An aspartate at the end of a helix, flanked by exposed leucines and followed by a short polar loop, marked this site on KmtR, an HTH-type transcriptional regulator from Thiomonas sp. The binder was a nanobody, numbered here sequentially along its chain. All structures were computed, and every statement about binding rests on a prediction rather than a measurement.

Target sequence: MVAEETIELLRAMANRRRLILLSLLLDGEHNVSALQALSGHTQACVSQHLAVMRKARLVAAQRRGHSVVYRLQPQVAGAVRELLGACLAPT

Starting nanobody: QVQLVESGGGLVQAGGSLRLSCAASGSISRVKYQGWYRQAPGKQRELVAAIMRDGRIFYADSVKGRFTLSRDNAKNTVYLQMNSLKPEDTAVYYCNVRSYGFYWGQGTQVTVSS

Backbone model:
């Protein structure tokens, strides 16, 4: 039996822009400005995709003073690392 | 295979300076960005500074004005000049190159005493 939460997680991952953001979050926690700079996407695009991933419990937001940092939820970080490592490794 | 070699870490008093170096042993194709992350005990690894392919540089707010990232393409080396160091900067610093793959150095310890 596949839980609906697992399906929501997979749907949240099934997007090129979100996979790029997830790969950045494997490197460490980042605020929106860092994600914008490193991904090359607009702030609006980054913020929209982060909201999708947060609702699916793929990422978490934490306030740090006047800014918000994002990180992978600990319970999914290993699976994301395995998936992206397999898909992004050079051949 | 490409290796990233960090150097320049160490122990320094608050207010002091250190310069970190990261040399690549070979070429990495289609580099998207490169720079430095750091991780203090019990904390998540965080971005310090990165230089993008187009030359733009990003700095974390906590280091702006104190740290300077530069790149020497002839030597395949990236430098992090760290001035006005604070105890809060104490961490293991990791060099990073992002392309299709994930390239990381082994880390170099920076300890800032008060």
């Amino acid at each position: 039996m596949v839980a609906e939460e697992t399906i929501e997680l997979l749907r949240a991952m099934a997007n090129r822009r979100r996979l790029i953001l997830l790969s950045l979050l494997l490197d460490g926690e980042h605020n929106v400005s860092a994600l914008q700079a490193l991904s090359g996407h607009t702030q609006a695009c980054v913020s929209q995709h982060l909201a999708v991933m947060r609702k699916a419990r793929l990422v978490a937001a934490q306030r740090r003073g006047h800014s918000v940092v994002y990180r992978l939820q600990p319970q999914v970080a290993g699976a994301v690392r395995e998936l992206l490592g397999a898909c992004l490794a050079p051949t | 295979q490409v290796q990233l070699v960090e150097s320049g870490g160490g122990l320094v008093q608050a207010g002091g300076s250190l310069r970190l170096s990261c040399a690549a042993s070979g070429s990495i194709s289609r580099v998207k960005y490169q720079g430095w992350y750091r991780q203090a005990p019990g904390k998540q690894r965080e971005l310090v500074a990165a230089i993008m392919r187009d030359g733009r540089i990003f700095y974390a707010d906590s280091v702006k004005g104190r740290f300077t990232l530069s790149r020497d393409n002839a030597k395949n080396t990236v430098y992090l000049q760290m001035n006005s160091l604070k105890p809060e900067d104490t961490a293991v610093y990791y060099c990073n190159v992002r392309s299709y793959g994930f390239y990381w150095g082994q880390g170099t310890q920076v300890t800032v005493s008060s």

That aspartate, Asp27, initially met the nanobody's Tyr33, Tyr37, Arg45, Arg98 and Trp104. The framework lay along the target's Glu29 and His30, CDR2 covered its Ser33, Ala34 and Ala37, and CDR3 reached its Leu88. Each mutant was compared with the reference, the best design up to that point. Substitutions were always in the nanobody, and the residues they touched were the target's.

## Mutant 1: positions 50, 56 and 100

Alanine 50 went to proline and arginine 56 to lysine in CDR2, and tyrosine 100 to phenylalanine in CDR3. The old residues had grazed Leu38, Ala37 and Leu88, respectively. The mutant was predicted to bind far more weakly. Pro50 packed on Leu38, Lys56 had no steady partner, and Phe100 skimmed Leu88 through Thr91. Proline may have strained its strand, but no substitution was tested alone.

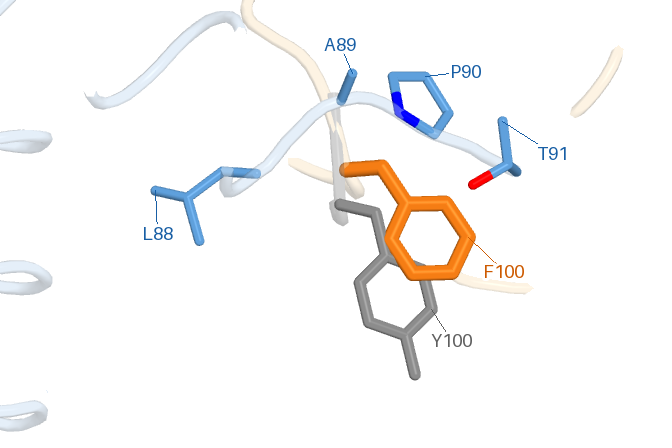
Tyrosine 100 to phenylalanine near target Leu88 to Thr91, with the old side chain gray, the new one orange and the target's residues blue. Throughout, dashed lines are the polar contacts of just the one model drawn; some don't hold up in repeat predictions, and the text doesn't count them.

## Mutant 2: positions 33 and 57

Tyrosine 33 in CDR1, which packed on Leu24 and Leu38 and hydrogen-bonded to Asp27, was changed to histidine. Isoleucine 57 in CDR2, without a steady contact, went to valine. The pair gave a better predicted binder and became the reference. His33 kept only Leu38 and Val57 stayed clear of the target, so the contacts did not explain the gain.

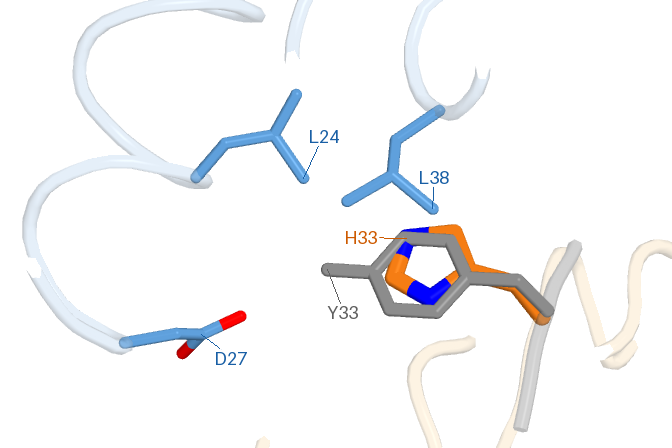
Tyrosine 33 to histidine beside target Leu24, Asp27 and Leu38.

## Mutant 3: position 101

Glycine 101 in CDR3, barely reaching Leu88, was changed to isoleucine. Predicted binding was much weaker. Ile101 packed on Ala89 and Pro90, but the nanobody's Arg98 lost its packing on Ser23 and its hydrogen bond to that residue's backbone. The branched side chain may have shifted the loop.

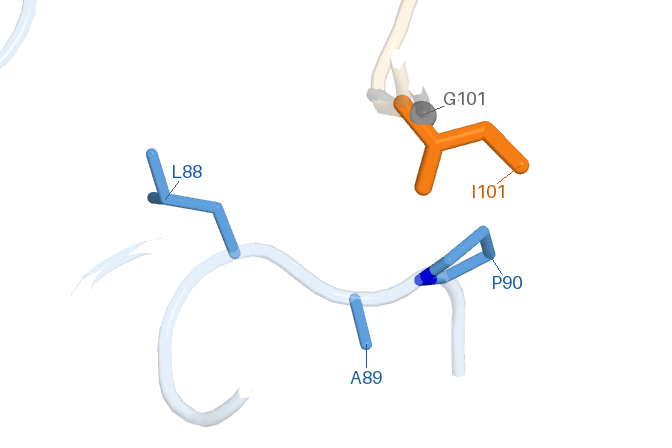
Glycine 101 to isoleucine beside target Leu88, Ala89 and Pro90.

## Mutant 4: positions 58, 100 and 101

Phenylalanine 58 in CDR2, lying across Ser33, Ala34 and Ala37, went to valine. With it came tyrosine 100 to aspartate and glycine 101 to isoleucine; both old residues had brushed Leu88, the tyrosine also Pro90. This mutant was predicted to bind more tightly and took over as the reference.

Val58 packed on Ala34 and Leu38, Asp100 grazed Leu88, and Ile101 rested on Pro90. The nanobody's Ala50 and Met52 now packed on Leu38, and its Leu47 gained a backbone hydrogen bond with Glu29, although Arg98 again lost its bond to the Ser23 backbone. Removing the ring perhaps let CDR2 settle closer. Since Ile101 alone had been harmful, its effect seemed to depend on its companions.

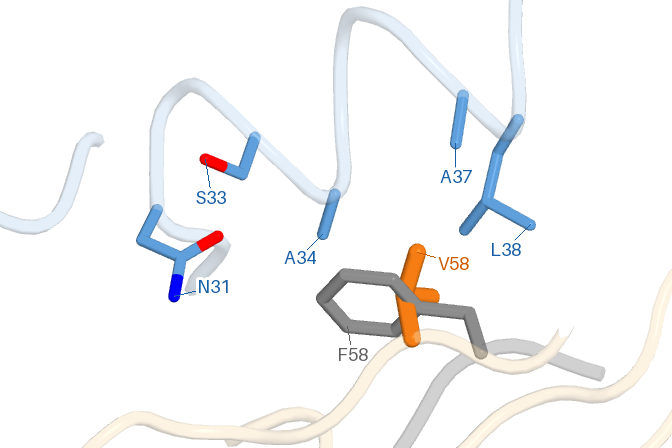
Phenylalanine 58 to valine against target Ser33, Ala34, Ala37 and Leu38.

## Mutant 5: positions 33 and 56

Histidine 33, packed on Leu38, went to phenylalanine, and arginine 56, now without a partner, to lysine. Predicted binding was about the same, and the reference stood. Phe33 reached both Leu24 and Leu38, while Lys56 remained free. The nanobody gained a salt bridge from Glu46 to Arg64 and a backbone hydrogen bond from Tyr59 to Asn31, but its Ile101 left Pro90. These changes may have offset one another.

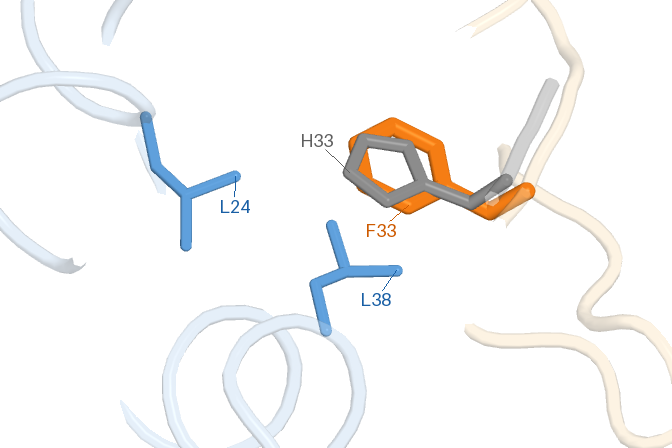
Histidine 33 to phenylalanine beside target Leu24 and Leu38.

## Mutant 6: positions 58 and 98

Valine 58, on Ala34 and Leu38, went to isoleucine, and arginine 98 in CDR3, packed on and hydrogen-bonded to Ser23, went to lysine. The result was a far poorer predicted binder. Lys98 bonded to Ser23 and formed a salt bridge with Asp27, but lacked the arginine's packing. Ile58 added Ala37, while the nanobody's Ala50 came off Leu38. Either loss could have mattered.

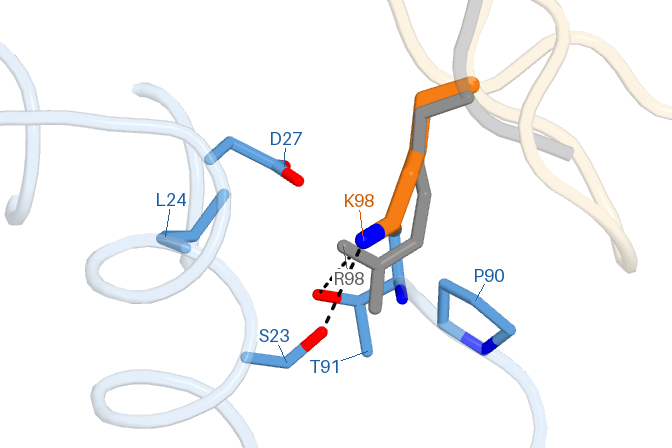
Arginine 98 to lysine near target Ser23, Leu24 and Asp27.

## Mutant 7: position 101

Isoleucine 101, resting on Pro90, was changed to leucine. Predicted binding hardly moved, so isoleucine stayed. Leu101 made the same contact, suggesting that branching mattered little here, and the nanobody's Tyr59 again bonded to Asn31.

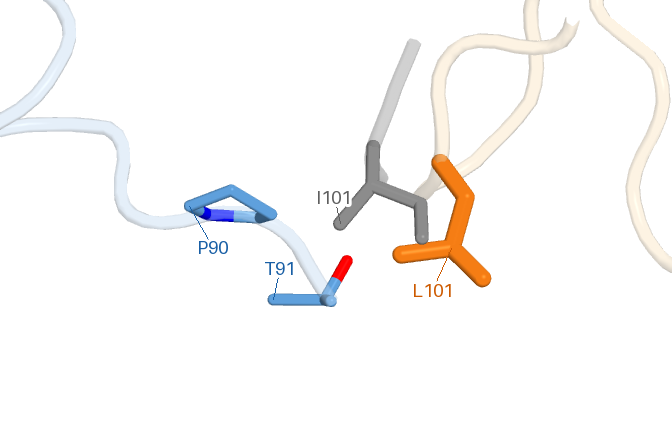
Isoleucine 101 to leucine beside target Pro90 and Thr91.

## Mutant 8: position 30

Arginine 30 in CDR1, which had no steady contact, went to asparagine. The mutant was predicted to bind about as well and was not kept. Asn30 also lay outside the interface. The Tyr59 bond appeared and the Ile101 packing vanished, so both probably fluctuated at little cost.

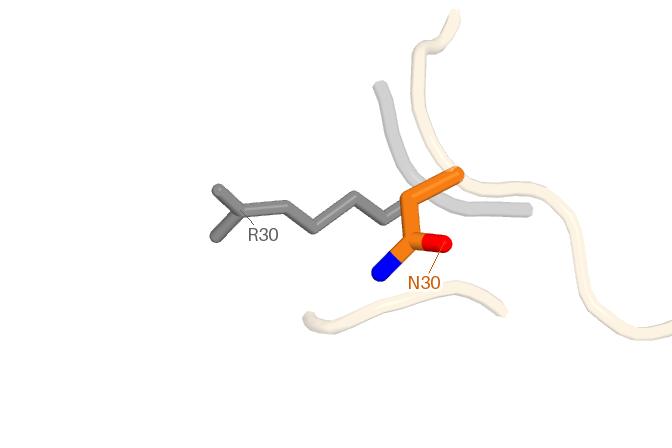
Arginine 30 to asparagine, with no target residue close enough to draw.

## Mutant 9: positions 58 and 101

Valine 58 went to asparagine and isoleucine 101 to tryptophan, replacing side chains that packed on Ala34 and Leu38 and on Pro90, respectively. Predicted binding weakened sharply, and the complex could not be modelled with confidence. A polar amide on a nonpolar patch, or excess bulk in CDR3, could have been responsible.

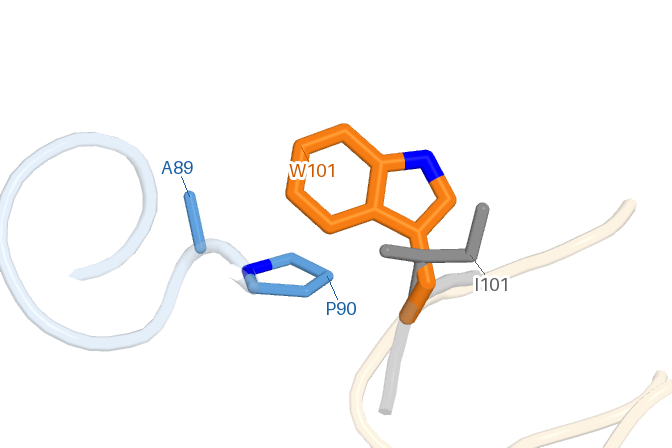
Isoleucine 101 to tryptophan, laid onto the reference pose near target Ala89 and Pro90.

## Mutant 10: position 50

Alanine 50, packed against Leu38, was changed to tryptophan. This alone made a much poorer predicted binder, with no reliable placement on the target. A space that suited a methyl group probably could not hold an indole.

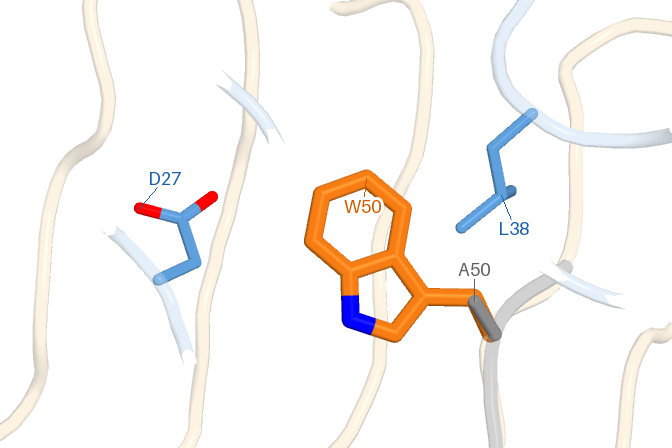
Alanine 50 to tryptophan, laid onto the reference pose near target Asp27 and Leu38.

## Mutant 11: positions 50 and 58

Alanine 50 went to aspartate and valine 58 to threonine; both had packed on Leu38, the valine also on Ala34. The mutant was predicted to bind far more weakly, and its position was uncertain. Burying a carboxylate and a hydroxyl against leucine would likely be costly.

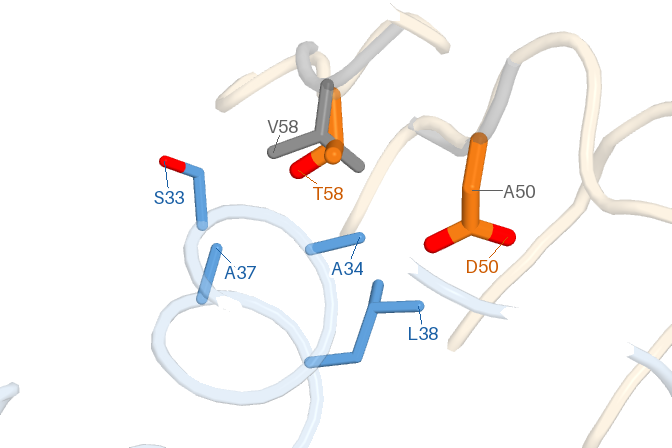
Valine 58 to threonine and alanine 50 to aspartate, laid onto the reference pose near target Ala34, Ala37 and Leu38.

## Mutant 12: positions 33 and 102

Histidine 33, on Leu38, went to proline, and phenylalanine 102 in CDR3, grazing Ser23 and Asp27, to leucine. A far poorer predicted binder resulted, without a dependable docking. Proline may have distorted the end of CDR1, though the leucine could not be excluded as a cause.

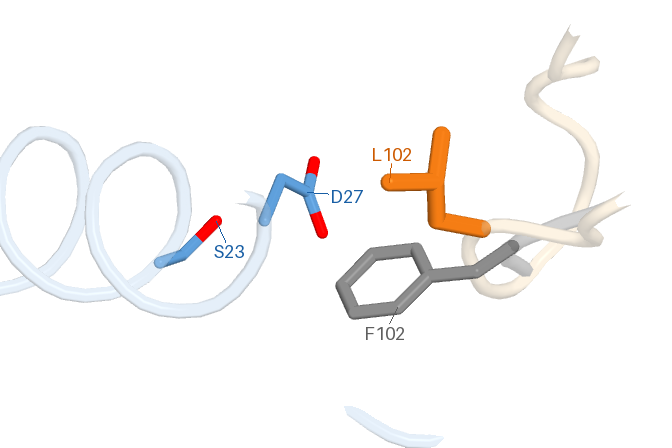
Phenylalanine 102 to leucine, laid onto the reference pose near target Ser23 and Asp27.

## Mutant 13: position 100

Aspartate 100, only brushing Leu88, was lengthened to glutamate. Predicted binding was essentially unchanged, and aspartate was retained. Glu100 had no steady partner, as would suit a solvent-facing position, and the Tyr59 bond to Asn31 recurred.

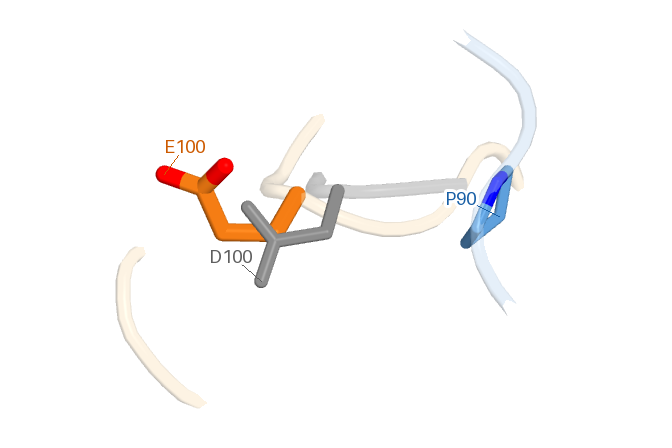
Aspartate 100 to glutamate near target Pro90.

## Mutant 14: positions 96, 98 and 100

In CDR3, asparagine 96 went to leucine, arginine 98 to lysine and aspartate 100 to tryptophan. The asparagine had grazed Asp27, the arginine had held Ser23, and the aspartate had brushed Leu88. Binding was predicted to be much weaker, and no trustworthy arrangement emerged. Lys98 had also featured in mutant 6, which made it a suspect, but the added hydrophobic bulk was another.

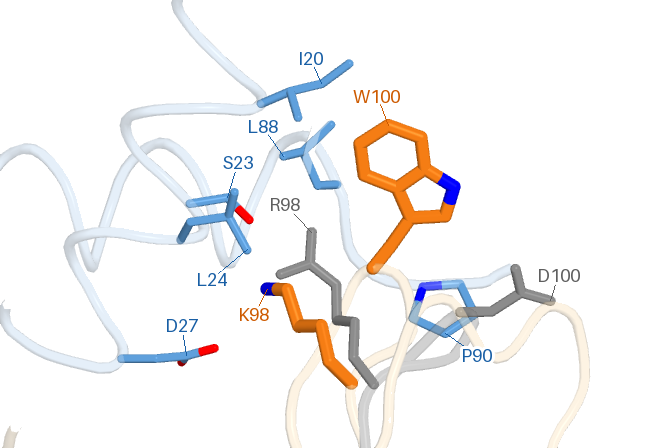
Aspartate 100 to tryptophan and arginine 98 to lysine, laid onto the reference pose near target Ser23, Asp27, Leu88 and Pro90.

## Mutant 15: position 102

Phenylalanine 102, in glancing contact with Ser23 and Asp27, was changed to serine. The mutant was predicted to bind more tightly and became the reference. Ser102 hydrogen-bonded to Asp27, and a small hydroxyl probably suited the carboxylate better than a nonpolar ring had. The Tyr59 bond also formed, but it had accompanied neutral mutants and was unlikely to explain the gain.

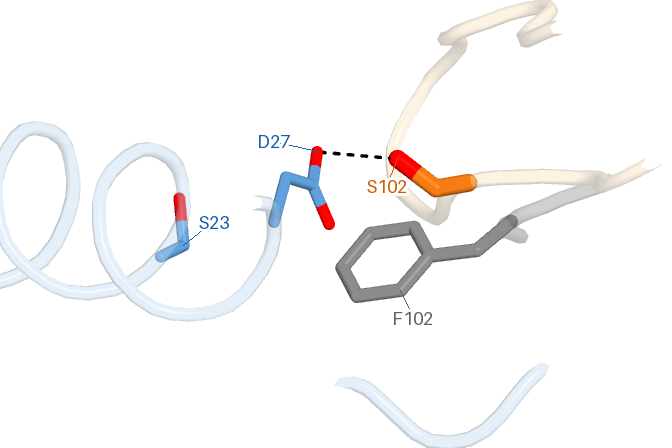
Phenylalanine 102 to serine beside target Ser23 and Asp27.

## Mutant 16: positions 33, 52 and 98

Histidine 33, on Leu38, went to valine, and methionine 52, on Ala37 and Leu38, to isoleucine. Arginine 98, which held Ser23 and in this reference formed a salt bridge with Asp27, went to tyrosine. Together they made a far poorer predicted binder. Val33 and Ile52 packed only on Leu38, which the nanobody's Ala50 lost, and Tyr98 merely skimmed Ser23. Losing the charge beside Asp27 plausibly contributed.

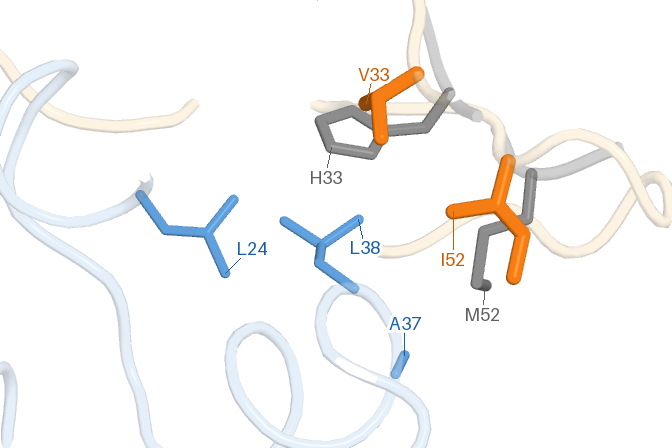
Methionine 52 to isoleucine and histidine 33 to valine near target Leu24, Ala37 and Leu38.

## Mutant 17: positions 50, 58 and 59

Alanine 50 went to glutamine, valine 58 to methionine and tyrosine 59 to methionine. The first two had packed on Leu38, the valine also on Ala34, and the tyrosine's backbone had bonded to Asn31. This mutant was predicted to bind more weakly. Gln50 kept Leu38, Met58 lay on Ala34 and Ala37, and Met59 made no steady contact. The nanobody's Met52 left Leu38 and its Leu47 lost the Glu29 bond, although Arg98 gained Leu24 and Ile101 gained Leu88. The longer side chains may have tilted the nanobody.

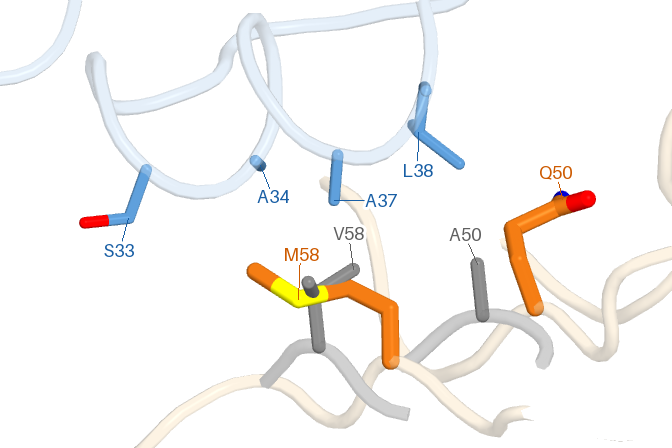
Valine 58 to methionine and alanine 50 to glutamine against target Ser33, Ala34, Ala37 and Leu38.

## Mutant 18: positions 58 and 102

Valine 58, on Ala34 and Leu38, went to isoleucine, and serine 102, bonded to Asp27, to tyrosine. Predicted binding fell steeply. Tyr102 only grazed Ser23 and Asp27. Ile58 added Ala37, but the nanobody's Ala50 and Met52 left Leu38 and its Tyr59 released Asn31. As in mutant 6, isoleucine may have propped CDR2 away, here alongside the loss of the serine's hydrogen bond.

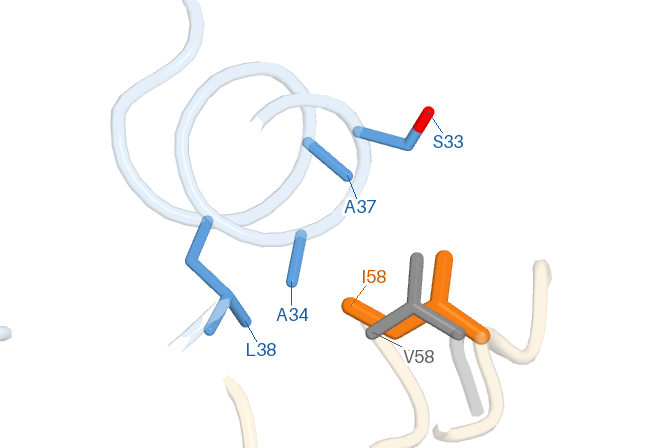
Valine 58 to isoleucine against target Ser33, Ala34, Ala37 and Leu38.

## What the target wanted

The best design was mutant 15, carrying His33, Val57, Val58, Asp100, Ile101 and Ser102. It was a far better predicted binder than the starting nanobody, with a confidently modelled interface.

Final nanobody: QVQLVESGGGLVQAGGSLRLSCAASGSISRVKHQGWYRQAPGKQRELVAAIMRDGRVVYADSVKGRFTLSRDNAKNTVYLQMNSLKPEDTAVYYCNVRSDISYWGQGTQVTVSS

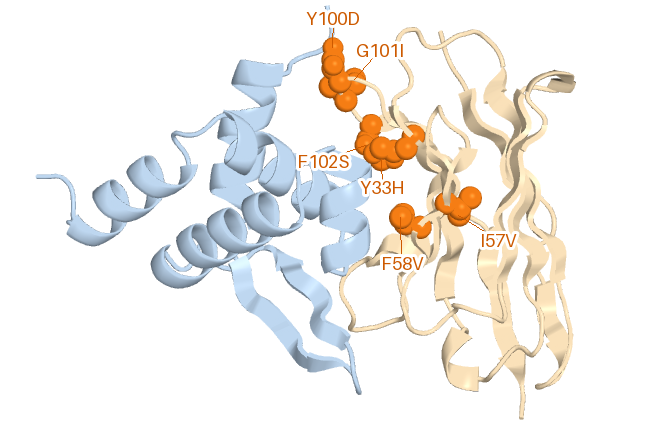
The final complex, with the target pale blue, the nanobody pale orange and the side chains that differ from the start as orange spheres.

The predictions favored polar partners for the target's Asp27: serine at nanobody position 102 and arginine at 98, which also held Ser23. Every mutant lacking that arginine fared badly, though each carried other substitutions. The unvaried framework residues Tyr37, Gln44, Arg45, Leu47 and Trp104 lined the target from Asp27 to His30, and the nanobody's Asp61 bonded to Asn31 and Ser67.

Around the target's Leu38, the predictions favored close packing by the nanobody's Ala50, Met52 and Val58, with histidine or phenylalanine at 33. Position 100 accepted either acidic residue, and 101 took isoleucine or leucine once Val58 and Asp100 were present. They disfavored bulk at 50 and, on evidence from combined substitutions, larger or polar side chains at 58, proline at 33 or 50, and tryptophan at 100 or 101. At 102, beside the target's aspartate, they favored a small hydroxyl over an aromatic ring.